# Side-chain changes in a nanobody directed at streptococcal beta-galactosidase

The surface that this nanobody covers on Streptococcus beta-galactosidase is built mainly from beta strands. It presents phenylalanine, valine and leucine side chains, together with arginine, lysine and accessible stretches of backbone. Every structure and binding outcome described here is computed rather than measured.

The target sequence, which may be a single domain of the enzyme: METTDEEHRVWESHRAYYDVYVLFEGKERISYNFLSNMEEGDYDAEGDWQQMSGQALFDLIFTPGSLLLLDPNDAHKTGLIAEEAGPIRKVVFKVKIV

The starting nanobody: DVQLVESGGGLVQPGGSLRLSCAASGFTVSTYNMGWFRQAPGKEREFIGAIDRGSDTAFYAVSVKGRFTISRDNSKNTLYLQMNSLRPEDTAVYYCAASRGNVYEYNGRFYWGQGTLVTVSS

Numbering is sequential along each chain, not by an antibody scheme, and residues belong to the nanobody unless marked as the target's.

All three complementarity-determining regions (CDRs) meet the target at the start. Asn33 of CDR1 lies against target Phe24 and Val91, Asp52 of CDR2 pairs with target Arg89, and Ala97 of CDR3 touches target Phe93. Framework residues Phe37, Arg45, Phe47 and Trp112 cover further hydrophobic surface. Each variant is made from the running best, initially this design, and compared with it.

Variant 1. The combination of p.Asp52Tyr in CDR2 and p.Tyr104Asp in CDR3 is predicted to bind worse. Asp52 rests on target Phe24 and forms a salt bridge with target Arg89, whereas Tyr52 meets target His8, Arg9 and Val10 in a different pose. Position 104 trades contact with target Met1 for a salt bridge to target Arg9. Relocating the negative charge may favor this other orientation.

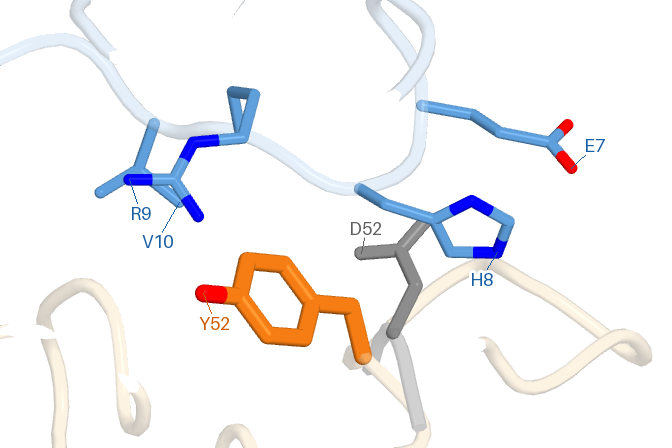
The change p.Asp52Tyr, with the old binder laid onto the new pose, shows the old side chain in gray, the new in orange and target Glu7, His8, Arg9 and Val10 in blue. Throughout, dashed lines are the polar contacts of just the one model drawn; the discussion ignores those that don't recur across predictions.

Variant 2. With p.Asn33Phe in CDR1 and p.Tyr106Gln in CDR3, predicted binding is stronger. Phe33 keeps the contacts with target Phe24 and Val91 and extends to target Arg89 and Lys90. Position 106 only grazes the target before and after, so the larger nonpolar surface at 33 is the likelier explanation, although it is not tested alone. Both changes are carried forward.

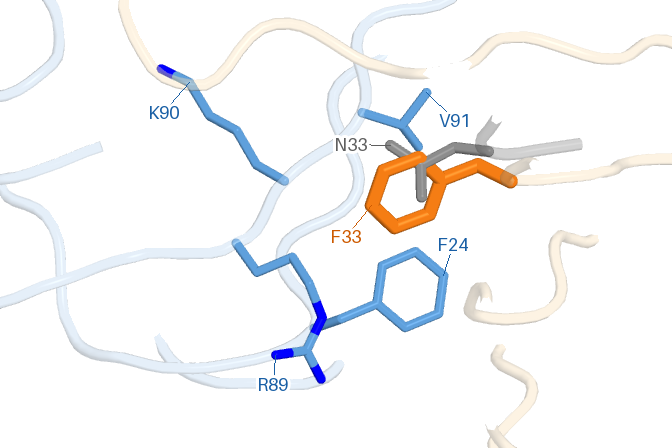
The change p.Asn33Phe is shown with target Phe24, Arg89, Lys90 and Val91.

Variant 3. On its own, p.Asp52Val is predicted to be strongly deleterious. No reliable pose emerges, so the new contacts are unknown. Valine could in principle lie against target Phe24, but it has no charge to offer target Arg89, which suggests that the salt bridge matters.

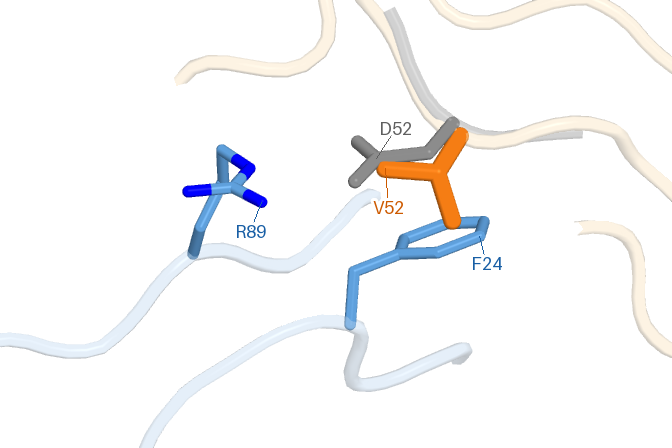
The p.Asp52Val variant is laid onto the earlier pose, beside target Phe24 and Arg89.

Variant 4. The CDR2 change p.Phe59His is predicted to be neutral. Phe59 contacts target Val22, Phe24, Pro64 and Gly65. Histidine loses the proline contact but forms a hydrogen bond to the backbone of target Gly65. The loss and gain appear to balance, and the running best keeps Phe59.

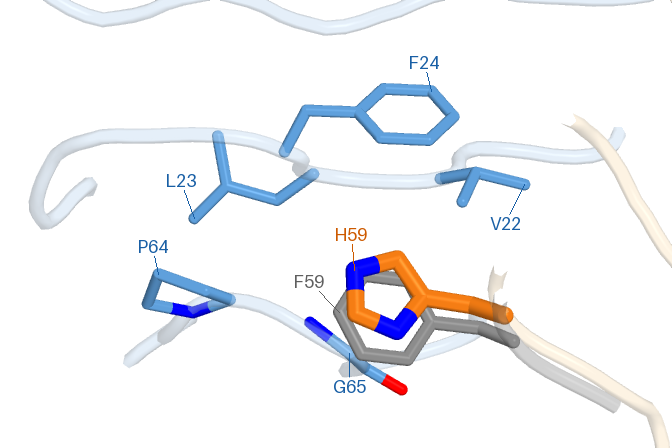
Target Val22, Phe24, Pro64 and Gly65 are drawn around p.Phe59His.

Variant 5. When p.Phe33Ile joins the CDR3 changes p.Asn102Tyr and p.Phe110Ile, the modelled interface improves. Asn102 has no consistent partner, but Tyr102 lies against target Arg89 and Lys90, whose long side chains suit an aromatic ring. The isoleucines cover less than the rings they replace: Ile33 retains target Phe24 and Val91, and Ile110 only target Phe93. The pose shifts, and Val103 gains a backbone hydrogen bond with target Lys90 and contact with target Val92. Better seating of CDR3 may explain the result, and all three changes enter the running best.

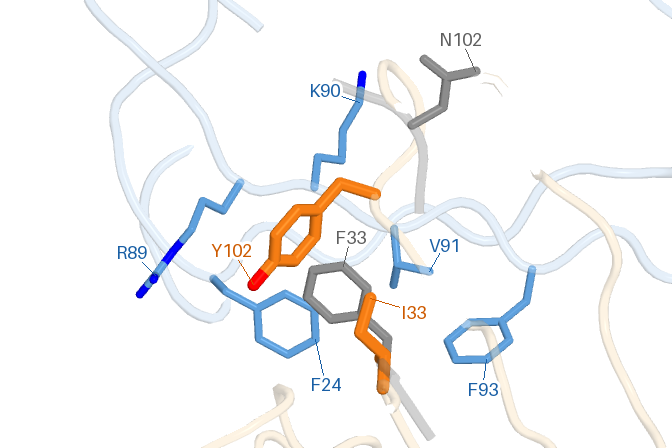
The changes p.Phe33Ile and p.Asn102Tyr appear with target Phe24, Arg89, Lys90, Val91 and Phe93.

Variant 6. Together, p.Ala50Met, p.Tyr102Phe and p.Val103Gln are predicted to destabilize the complex greatly. The nanobody cannot be placed with confidence. Methionine may crowd the site where Ala50 of CDR2 meets target Phe93, while the other changes may disturb CDR3 along target Arg89, Lys90 and Val92. Their effects cannot be separated.

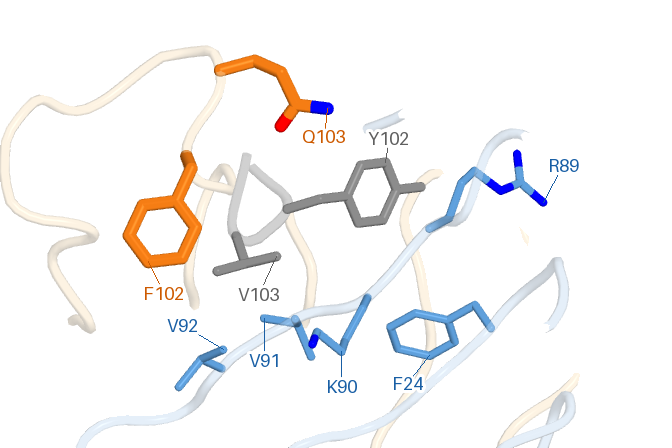
The changes p.Tyr102Phe and p.Val103Gln are laid onto the earlier pose, near target Arg89, Lys90 and Val92.

Variant 7. The pair p.Ile33Asn and p.Tyr104Asp gives weaker predicted binding. Asn33 only brushes target Phe24 and Val91, against which isoleucine packs. Asp104 keeps tyrosine's contact with target Met1 but loses target Ile88. Both changes withdraw nonpolar surface from hydrophobic partners, a plausible cost.

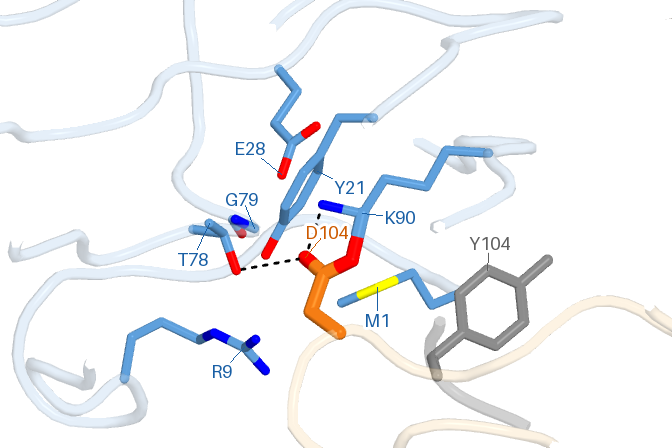
With the old binder laid onto the new pose, p.Tyr104Asp appears among target residues including Met1, Arg9 and Lys90.

Variant 8. A nanobody carrying p.Asp52Ser and p.Tyr104Leu is predicted to bind far worse. Its pose is uncertain. Serine cannot form the salt bridge to target Arg89, and leucine replaces the ring beside target Met1 and Ile88. Variant 3 suggests that losing Asp52 could be sufficient explanation.

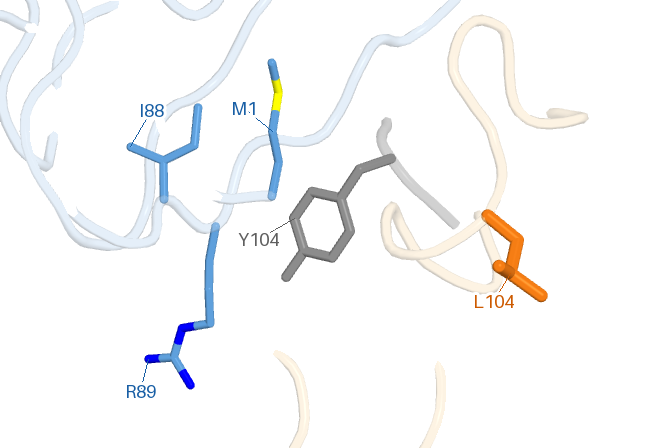
The change p.Tyr104Leu is laid onto the earlier pose, with target Met1, Ile88 and Arg89.

Variant 9. The single change p.Ile110Thr is predicted to stabilize the complex. Ile110 touches only target Phe93. Threonine keeps that contact, reaches target Lys94 and forms a hydrogen bond to its backbone, while framework Phe37 regains contact with target Val20. Threonine is branched like isoleucine but carries a hydroxyl, which probably suits a site offering both a ring and polar backbone. Thr110 is carried forward.

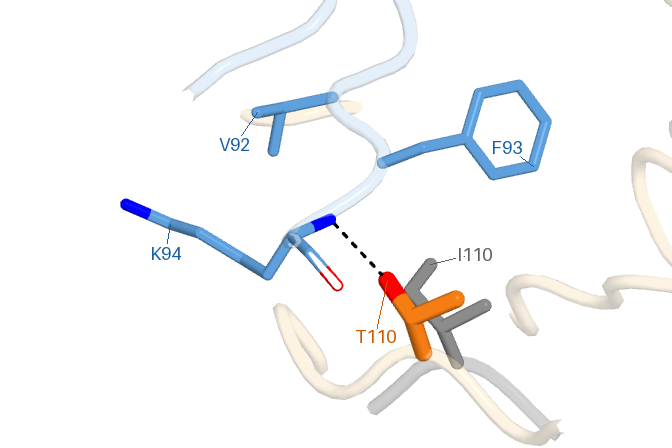
The change p.Ile110Thr is shown beside target Val92, Phe93 and Lys94.

Variant 10. With p.Tyr104Met and p.Thr110Phe, the modelled interface deteriorates sharply. Met104 preserves the contact with target Met1. Phe110 spreads over target Val92, Phe93 and Lys94 but lacks threonine's hydrogen bond. Broader coverage apparently fails to make up for the loss of that bond, of the Tyr104 ring, or of both.

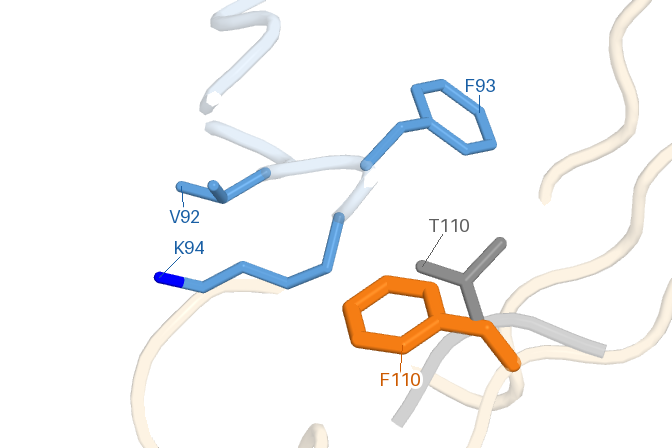
Target Val92, Phe93 and Lys94 are drawn next to p.Thr110Phe.

Variant 11. The set p.Thr57Ile, p.Ala97Ile and p.Thr110Lys is predicted to be deleterious. Position 57 in CDR2 loses its faint contact with target Phe24. Ile97 and Lys110 still meet target Phe93, but the hydrogen bond to target Lys94 disappears, and framework Arg45 and Trp112 lose target Val95. The added bulk may keep this end of the interface from closing.

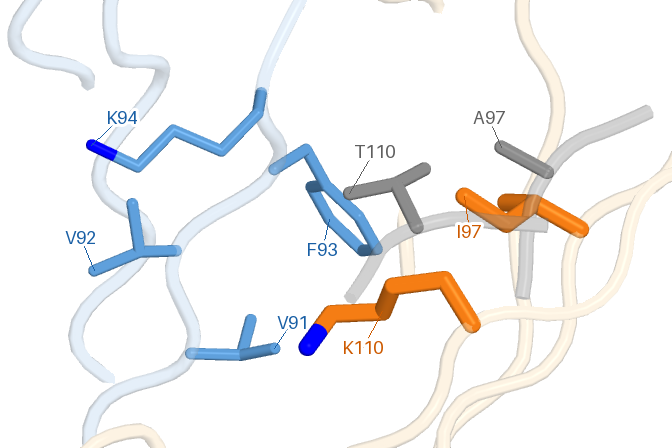
The changes p.Thr110Lys and p.Ala97Ile appear along target Val91 to Lys94.

Variant 12. After p.Asp52Asn alone, predicted binding is much weaker. Asparagine is nearly the same shape as aspartate and still rests on target Phe24, but the salt bridge is gone. The pose shifts, and Tyr102 loses the hydrogen bond it makes to target Arg89 in the running best. So conservative a replacement gives the clearest indication that position 52 needs its charge.

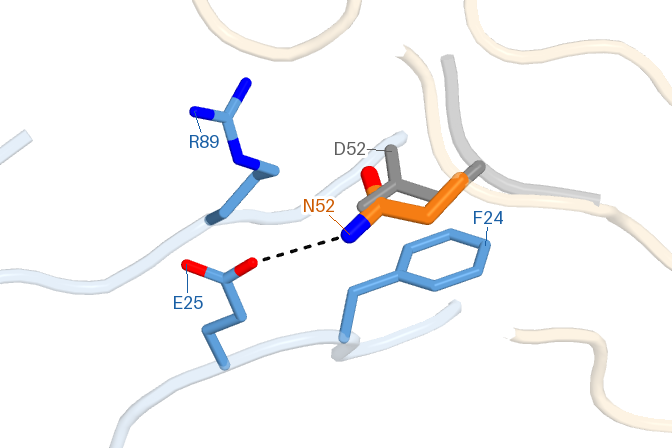
The change p.Asp52Asn is shown with target Phe24, Glu25 and Arg89.

Variant 13. Combining p.Ile33Asn with p.Ser99Gly in CDR3 is predicted to destabilize the complex. Asn33 still contacts target Phe24 and Val91, though with a polar side chain, and position 99 remains only marginally in touch. Tyr102 loses target Arg89, and framework Glu44 loses target Tyr18. A poorer hydrophobic match or a more flexible loop could be responsible.

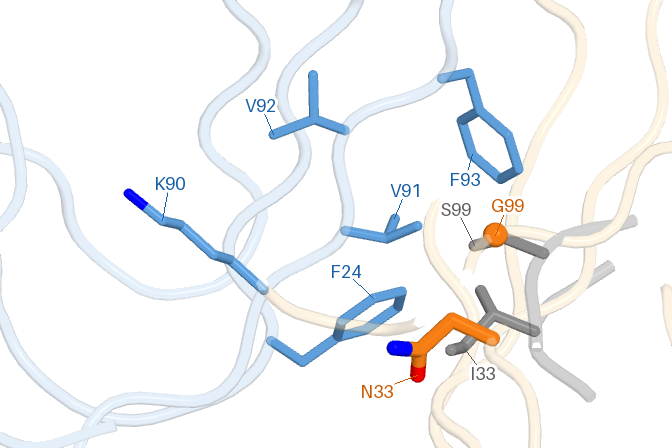
The changes p.Ile33Asn and p.Ser99Gly appear with target Phe24 and Lys90 to Phe93.

Variant 14. With p.Ala97Ser and p.Tyr104Phe, the nanobody is predicted to bind much worse. One change adds a hydroxyl where alanine meets target Phe93, and the other removes one from the ring beside target Met1. Burying a polar group may be costly, but without a dependable pose the contacts cannot explain so large an effect.

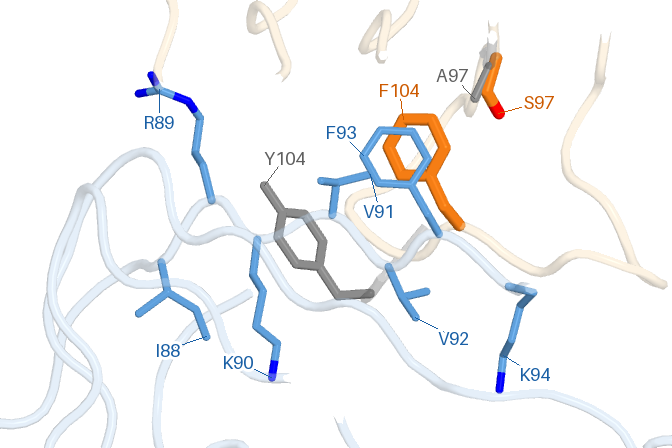
The changes p.Tyr104Phe and p.Ala97Ser are laid onto the earlier pose, along target Ile88 to Lys94.

Variant 15. The changes p.Ile33Val and p.Tyr102Arg are predicted to be highly deleterious. Val33 keeps target Phe24 and Val91 and adds target Phe93. Arg102 finds no lasting partner in place of tyrosine's contacts with target Arg89 and Lys90, and Val103 loses its backbone hydrogen bond. Repulsion between like charges may push this part of CDR3 away, although an effect of Val33 is not excluded.

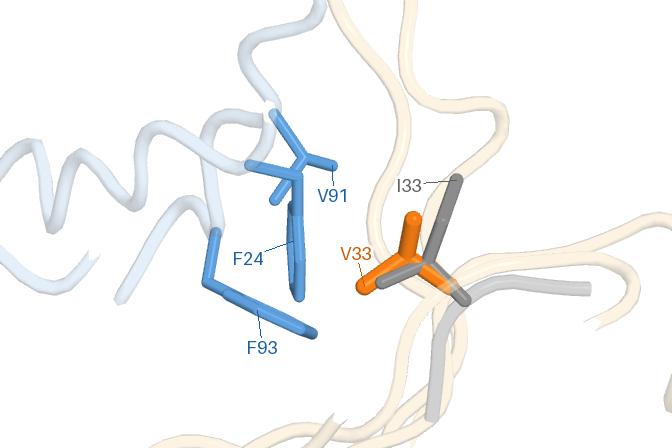
Target Phe24, Val91 and Phe93 are drawn around p.Ile33Val.

Variant 16. Under p.Thr57Asn, p.Phe59Trp and p.Gly101Lys, the modelled interface deteriorates greatly. Trp59 leaves target Phe24 and Pro64 for target Val22, Ser66 and Leu67, and bonds to the backbone of target Gly65. Positions 57 and 101 stay peripheral, with Lys101 of CDR3 just reaching target Lys90. The displaced ring, the added positive charge or the loss of glycine's flexibility could each contribute.

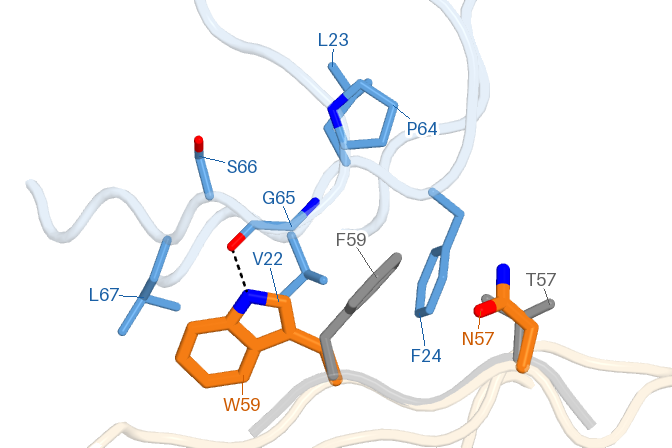
The changes p.Phe59Trp and p.Thr57Asn appear with target Val22 to Phe24 and Pro64 to Leu67.

Variant 17. Introducing p.Thr57Ser and p.Val103Thr makes predicted binding weaker. Ser57 gives up only a glancing contact. Thr103 touches target Met1 instead of target Lys90 and Val92, losing the backbone hydrogen bond, while Tyr102 switches from target Arg89 to target Arg9. Since threonine resembles valine in shape, its polarity may be what unsettles the loop.

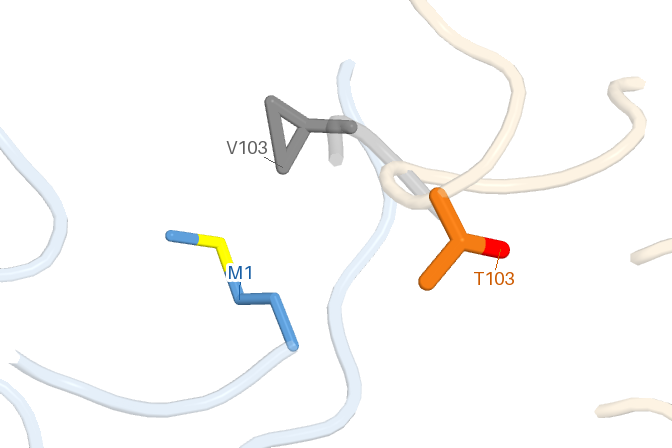
With the old binder laid onto the new pose, p.Val103Thr appears beside target Met1.

Variant 18. The pair p.Ala50Val and p.Val103Tyr leaves predicted binding essentially unchanged. Val50 adds target Val22 and Phe24 to alanine's contact with target Phe93. Tyr103 preserves valine's packing and backbone bond and adds a hydrogen bond to target Glu12. Both larger residues seem to fit, but additional contacts need not yield a net gain, and neither change is kept.

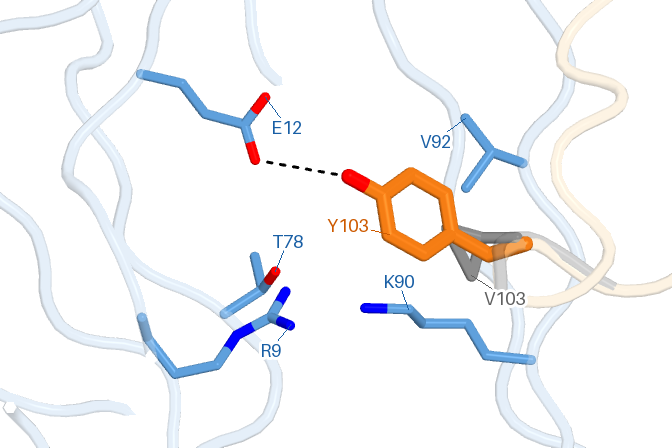
The change p.Val103Tyr is shown with target Arg9, Glu12, Thr78, Lys90 and Val92.

Variant 19. By itself, p.Ala50Gly is predicted to be deleterious. Without its methyl group, position 50 loses target Phe93 and only skims target Phe24. Framework Phe47 now reaches target Phe93, apparently without compensating for the lost packing or the looser backbone.

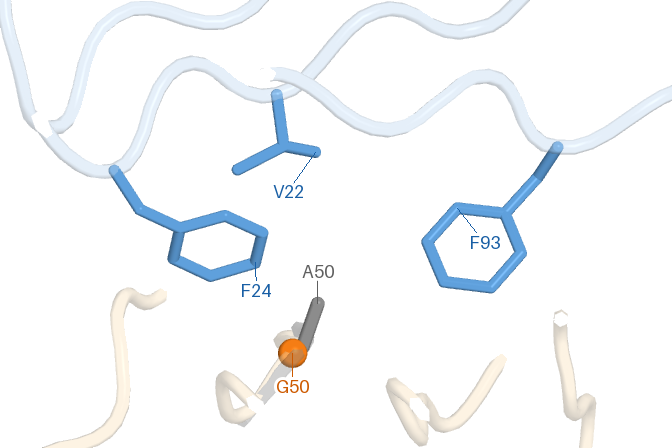
Target Val22, Phe24 and Phe93 are drawn near p.Ala50Gly.

The best design overall is variant 9, which differs from the start by p.Asn33Ile, p.Asn102Tyr, p.Tyr106Gln and p.Phe110Thr. It is predicted to bind far better than the starting nanobody, and its interface is modelled with moderate confidence.

Its sequence: DVQLVESGGGLVQPGGSLRLSCAASGFTVSTYIMGWFRQAPGKEREFIGAIDRGSDTAFYAVSVKGRFTISRDNSKNTLYLQMNSLRPEDTAVYYCAASRGYVYEQNGRTYWGQGTLVTVSS

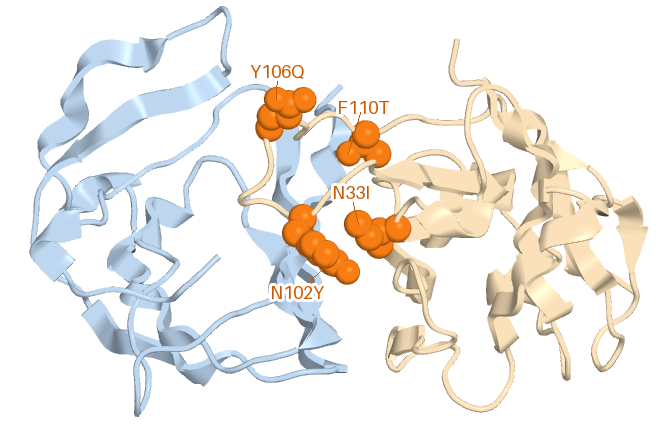
The whole final complex shows the target in pale blue and the nanobody in pale orange, with side chains that differ from the start as orange spheres.

On this target, the predictions favor a hydrophobic center supported by a few well-placed polar bonds. A nonpolar residue such as Ile33 covers target Phe24 and Val91, and the small side chains of Ala50 and Ala97 meet target Phe93. Framework Phe37, Phe47 and Trp112, which are never varied, extend this surface, and position 59 accepts phenylalanine or histidine.

The best-isolated polar preferences are for negatively charged Asp52 opposite target Arg89 and for Thr110 beside the backbone of target Lys94. Combined changes also point to Tyr102 against target Arg89 and Lys90, valine or tyrosine at 103 with its backbone bonded to target Lys90, and Tyr104 beside target Met1.

The predictions argue against neutralizing position 52 or removing the side chain at 50. More tentatively, they disfavor asparagine at 33, positive charge at 101 or 102, and bulky replacements for Thr110. They favor preserving the salt bridge and the CDR3 hydrogen bonds to the target backbone over simply adding contacts.